# A nanobody at the surface of ATP synthase subunit delta

The starting design is a nanobody that rests all three CDR loops against a mostly helical patch of its target, ATP synthase subunit delta from Chloroflexota. The structures and outcomes described here are computer predictions, not measurements.

Target sequence: MASSVIKRYGKAILDIAVEKNNKEIWIDNFRNSKDVMSDEDLKSFLISPEVPNSEKYKSINTLFTGFDKLFINFLKVLITKGQVNFYEGIMNEFFDQNQISEGKVSATITSFVDLSKAQEVEIIKKICEVFEVDDVDINKKLDKSILGGYIIKVGDTIIDCSTKNKLNDLQDHLLRSTAL

Starting nanobody: EVQLVESGGGVVQPGGSLRLSCAASGFTFKFFDMYWYRQAAGIERELIASIDSYGDTNYVDSVKGRFTISRDNSENTMYLQMNSLRAEDTGLYYCARSPRPFSPVYYPPPPGSLYWGQGTLVTVSS

Numbering is sequential along each chain and follows no antibody scheme. In CDR1, Thr28 hydrogen-bonds to the target's Asp39 and Asp41, Phe31 lies against Asp39, Leu42 and Leu63, and Phe32 meets Asp41. In CDR2, Tyr54 covers target Lys58, Ser59 and Thr62. In CDR3, Arg100 touches target Val51, Pro101 rests on Phe45, and Phe102 sits among Phe45, Ser59 and Leu63.

## The contacts across three loops

What happens when the nanobody takes Phe31Leu/Tyr54Arg/Arg100Asn/Phe102Met? The modelled interaction gets much weaker. Three aromatic rings leave the interface, including both on target Leu63, and the variant cannot be placed reliably. Lost hydrophobic packing is a plausible cause, though no single edit can be blamed.

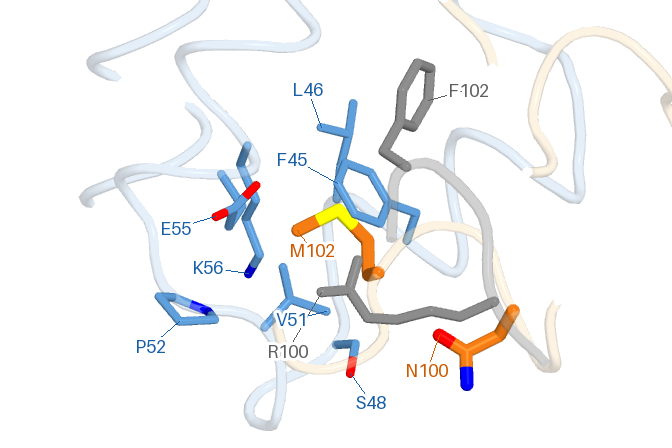
Phe102Met and Arg100Asn are laid onto the starting pose near target Phe45, Val51 and Glu55, with old side chains gray, new ones orange and target residues blue. Throughout, dashed lines are the polar contacts of just the one model drawn; the text follows the consensus of the predictions, so the two can differ.

How does Thr28Ile/Phe32Gly/Tyr54Leu/Arg100Lys compare with the start? It is predicted to bind far more weakly, and its position is uncertain. Isoleucine lacks threonine's hydrogen-bonding hydroxyl, and glycine has no side chain to set against target Asp41, so the hold on the acidic patch may suffer.

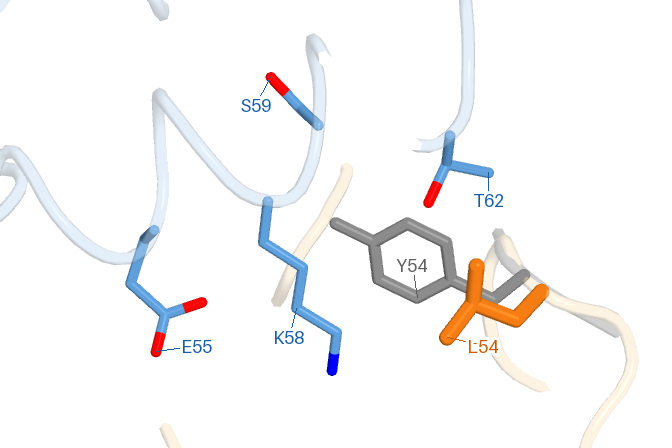
Tyr54Leu is overlaid on the starting pose beside target Lys58, Ser59 and Thr62.

What about Phe31Leu/Tyr54Phe? Predicted binding again falls sharply, leaving no dependable pose. Leucine offers target Leu42 and Leu63 less surface than a ring does, while phenylalanine drops tyrosine's hydroxyl near a polar stretch of helix. Either conservative swap could be responsible.

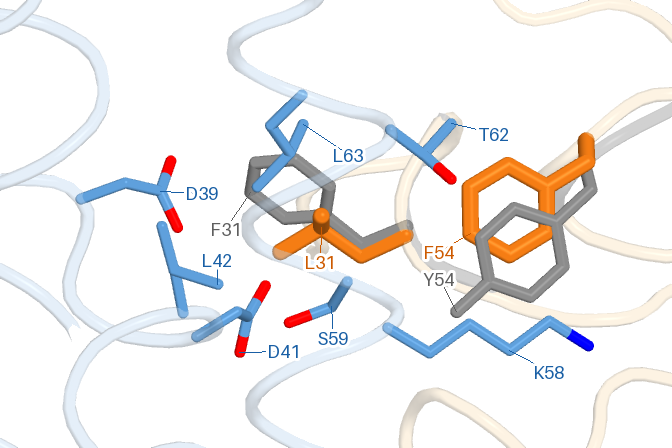
Phe31Leu and Tyr54Phe appear on the starting pose with target Leu42, Ser59, Thr62 and Leu63.

## The edges of CDR1 and CDR3

What does Pro104Phe do alone? It weakens the modelled interaction. The proline only grazes target Glu55, and the variant's placement is too uncertain to show what the ring touches. Contacts do not explain this loss.

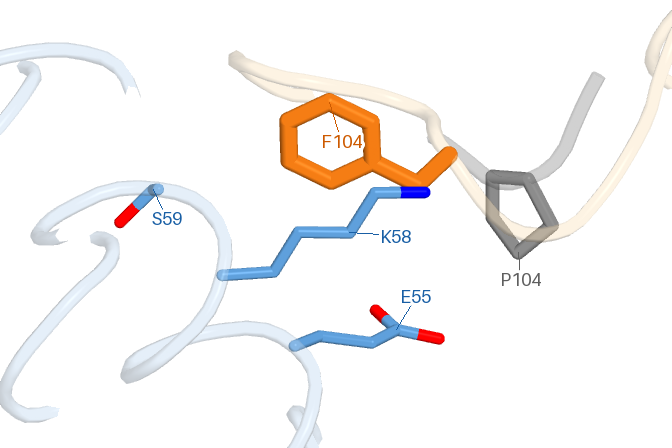
Pro104Phe is shown with target Glu55, Lys58 and Ser59.

How does Phe32Arg fare? The nanobody is predicted to bind more weakly. Phe32 lies against target Asp41, with which arginine could in principle pair, but no trustworthy pose emerges. An opposite charge nearby does not guarantee a salt bridge.

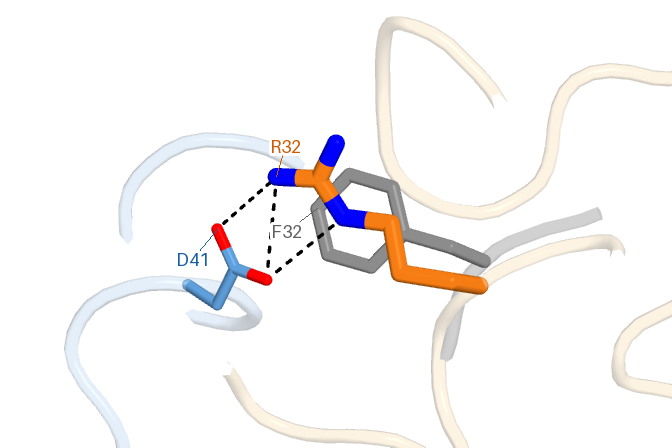
Phe32Arg is drawn beside target Asp41.

What follows from Lys30Arg/Tyr106Ser? The modelled interaction gets stronger, and this variant becomes the current lead. Neither old residue holds a steady contact. Arg30 now brushes target Val36, while Ser106 remains unengaged. Such a faint touch hardly explains the gain, and the credit cannot be divided.

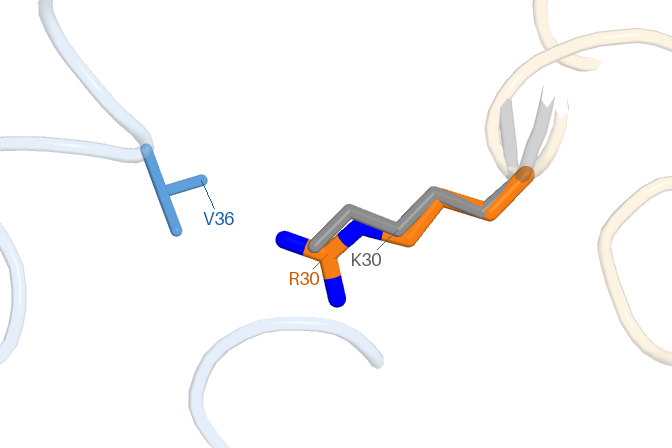
Lys30Arg appears near target Val36.

## Along CDR3

Where does Ser53Ala/Arg100Pro/Ser103Val/Pro108Arg take the current lead? Its predicted binding becomes much weaker. Of the replaced residues, only Arg100 engages the target, lying on Val51 and, in this lead, forming a salt bridge with Glu55. Proline cannot supply that charge and restricts the backbone, which may be why no clear pose is found.

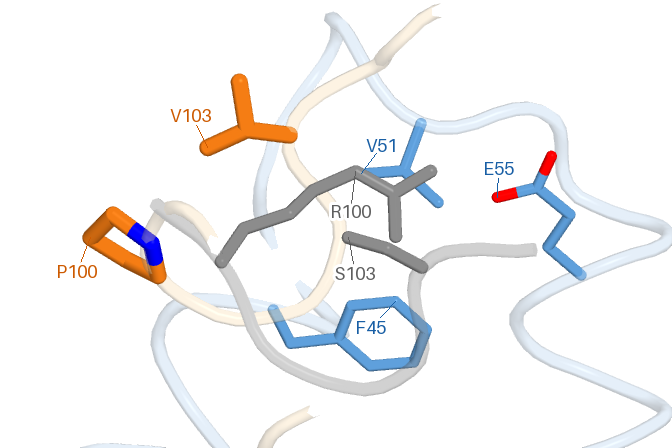
Arg100Pro and Ser103Val are laid onto the lead's pose near target Phe45, Val51 and Glu55.

What is the effect of Phe102Pro? The modelled interaction weakens greatly, and the nanobody has no settled placement. Phe102 meets target Phe45, Ser59 and Leu63, a largely nonpolar site suited to an aromatic ring. Proline probably leaves that space unfilled and may also reshape the loop.

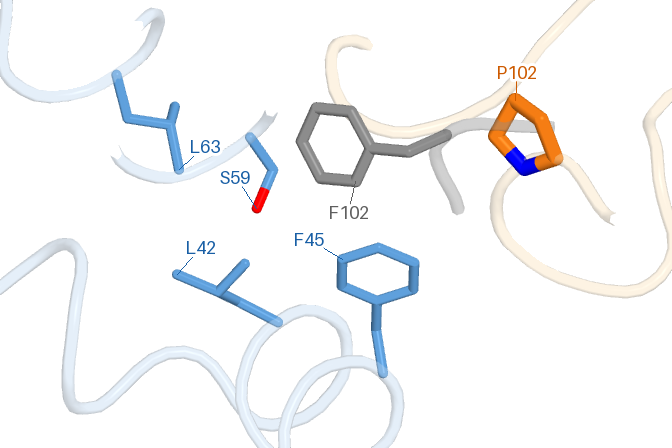
Phe102Pro is overlaid on the lead's pose among target Leu42, Phe45, Ser59 and Leu63.

And Pro104His? Predicted binding stays about the same, so the edit is not kept. Proline's glancing contact with target Glu55 disappears and histidine makes no steady replacement, suggesting that this contact contributes little.

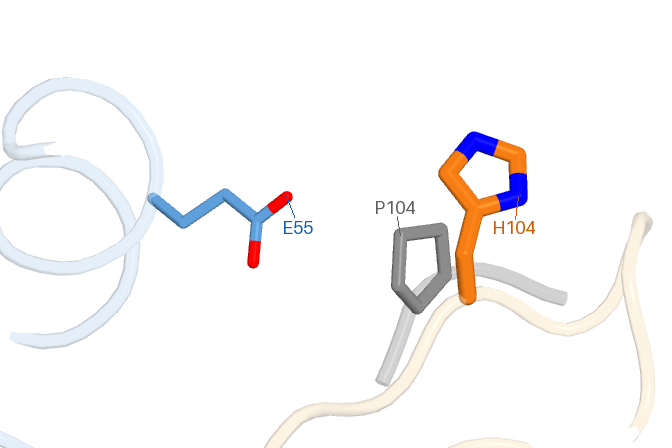
Pro104His is shown next to target Glu55.

## CDR2 and the flank of CDR3

How does the design respond to Tyr54Gly? The modelled interaction is essentially unchanged, and the current lead keeps its tyrosine. Glycine gives up the packing against target Lys58, Ser59 and Thr62, along with a hydrogen bond to the Ser59 backbone. Meanwhile, binder Phe102 gains contact with target Leu42, which may compensate. A well-connected residue can still be dispensable.

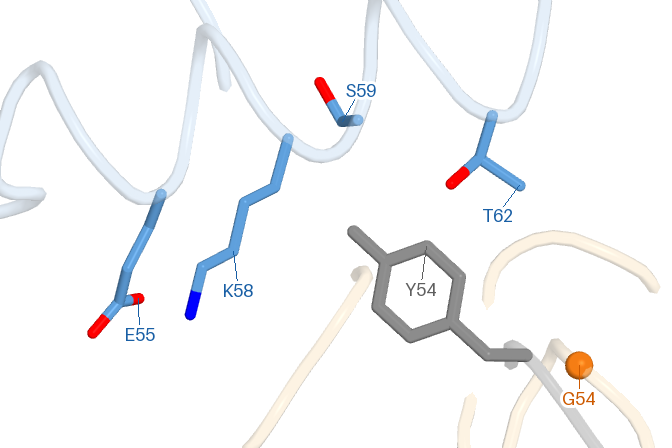
Tyr54Gly is drawn with target Glu55, Lys58, Ser59 and Thr62.

What does Ser103Val do by itself? The nanobody is predicted to bind more tightly, and the edit joins the current lead. Neither residue steadily touches the target, so contacts offer no explanation. Branched valine might favor a useful loop shape. The same edit was part of a much weaker combination in an earlier round, showing how a group can hide a helpful member.

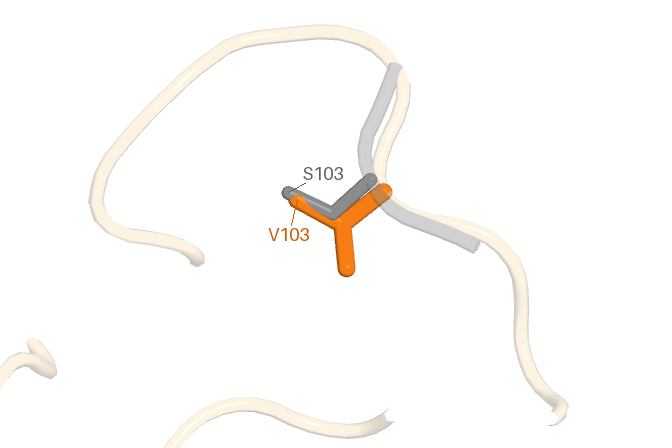
Ser103Val is shown with no target residue close enough to draw.

With Val103 beside it, how does Pro104Phe behave? The modelled interaction gets far weaker. Proline has no steady contact in this lead, whereas the new ring lies against target Lys58. The added contact cannot account for the result, and the cost may lie in how this version of the loop accommodates the ring.

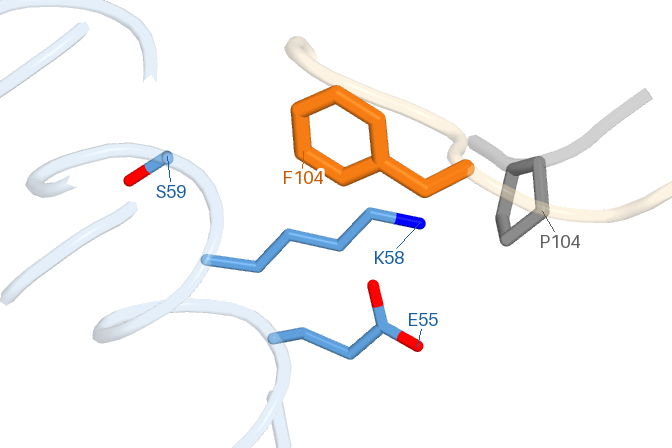
Pro104Phe appears alongside target Glu55, Lys58 and Ser59.

## CDR1 and its partner loops

What comes of Arg30Tyr/Phe31Leu/Tyr54Pro/Arg100Lys? Predicted affinity drops steeply, with no reliable pose to inspect. The edits alter the residues facing target Val36, the Leu42 and Leu63 patch, Ser59 and Glu55 all at once. Every variant carrying Phe31Leu has fared badly, which casts suspicion on that edit without isolating it.

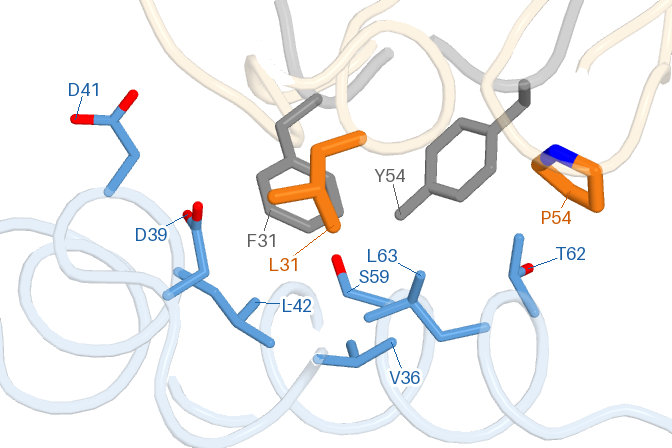
Phe31Leu and Tyr54Pro are shown with target Asp39, Leu42, Ser59, Thr62 and Leu63.

How about Arg30Lys/Tyr54Phe/Pro99Lys/Val103Ser? This variant is expected to bind much more weakly, and its placement is unresolved. It undoes the helpful Val103, removes the arginine near target Val36, strips the hydroxyl from Tyr54 and replaces a proline that has no steady contact. Several costs may add up.

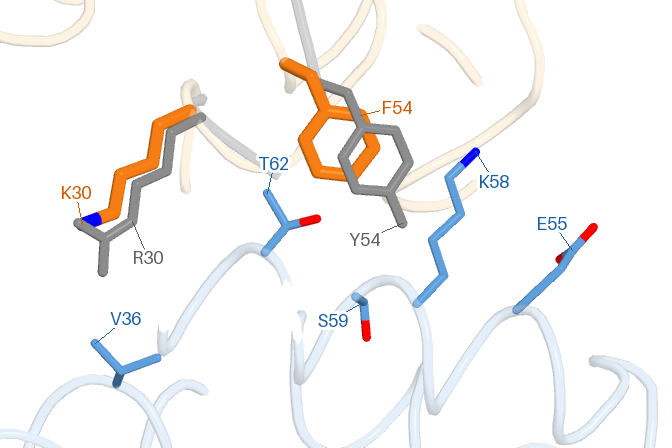
Tyr54Phe and Arg30Lys are drawn with target Val36, Lys58, Ser59 and Thr62.

What does Asp33Ser bring? The modelled interaction strengthens, and the edit is carried forward. Neither side chain holds a target contact, but binder Pro101 now reaches target Asp41. Removing a negative charge may let the nanobody approach this acidic patch more easily.

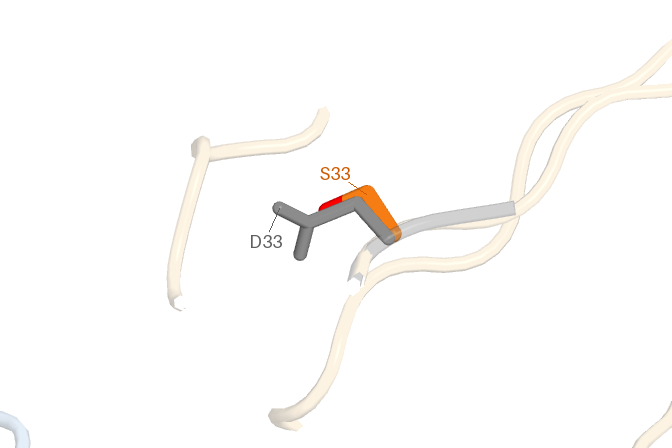
Asp33Ser is shown with no target residue within drawing range.

## CDR3 beside the target's charged helix

What happens with Arg100Tyr? Predicted binding is far weaker, and no convincing pose remains. Tyrosine could offer a nonpolar surface to target Val51, but it cannot replace the salt bridge to Glu55. This isolated edit suggests that arginine's charge and reach matter.

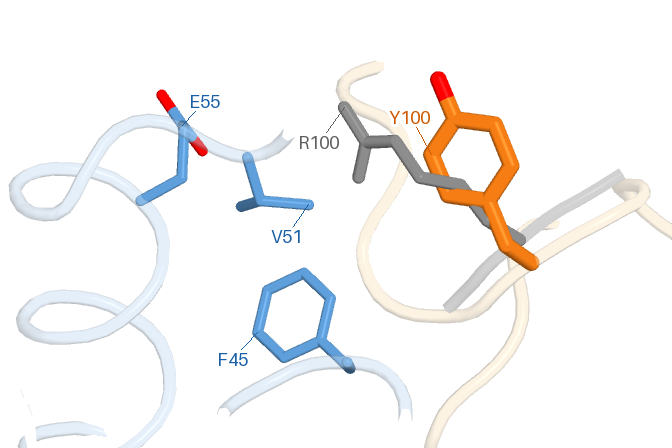
Arg100Tyr appears with target Phe45, Val51 and Glu55.

How does Ser53Ala/Pro104Phe/Val105Ala/Pro108Arg turn out? It is predicted to bind more tightly and becomes the current lead. Where proline had no steady contact, Phe104 lies against target Glu55 and Lys58, and binder Arg100 gains packing on target Phe45. The other edited positions make no steady contact before or after. Since Pro104Phe alone was unfavorable twice, its companions or the earlier Ser33 may help seat the ring, but this round cannot tell which.

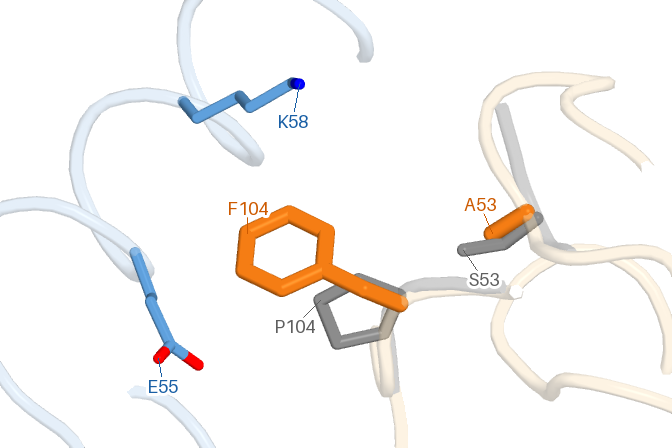
Pro104Phe and Ser53Ala are shown with target Glu55 and Lys58.

## The whole interface

That lead is the best design overall, carrying Lys30Arg/Asp33Ser/Ser53Ala/Ser103Val/Pro104Phe/Val105Ala/Tyr106Ser/Pro108Arg. Its modelled interaction is far stronger than the starting design's, and its interface is predicted with confidence.

Final nanobody: EVQLVESGGGVVQPGGSLRLSCAASGFTFRFFSMYWYRQAAGIERELIASIDAYGDTNYVDSVKGRFTISRDNSENTMYLQMNSLRAEDTGLYYCARSPRPFVFASYRPPPGSLYWGQGTLVTVSS

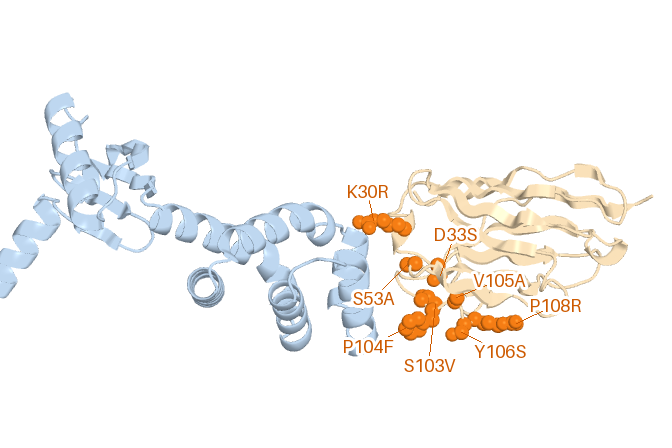
The final complex shows the target in pale blue and the binder in pale orange, with side chains that differ from the start as orange spheres.

The predictions favor a binder that covers the target's nonpolar Leu42, Phe45 and Leu63 with Phe31, Pro101 and Phe102, with the clearest evidence for the ring at 102. Around that core, they favor Arg100 paired with target Glu55, and phenylalanine over arginine at 32, against target Asp41. Binder Thr28 supplies hydrogen bonds to the acidic patch, though it is never edited alone. Binder Tyr54 fits the target helix, yet glycine does about as well.

Beside the main contacts, the predictions prefer small, neutral serine at binder position 33, valine at 103, and Arg30 together with Ser106. Phenylalanine at 104 is favored only in the final combination. The edits to avoid are those that replace Arg100 with an uncharged residue, put proline at 102, add the ring at 104 by itself, or swap several established contact residues at once.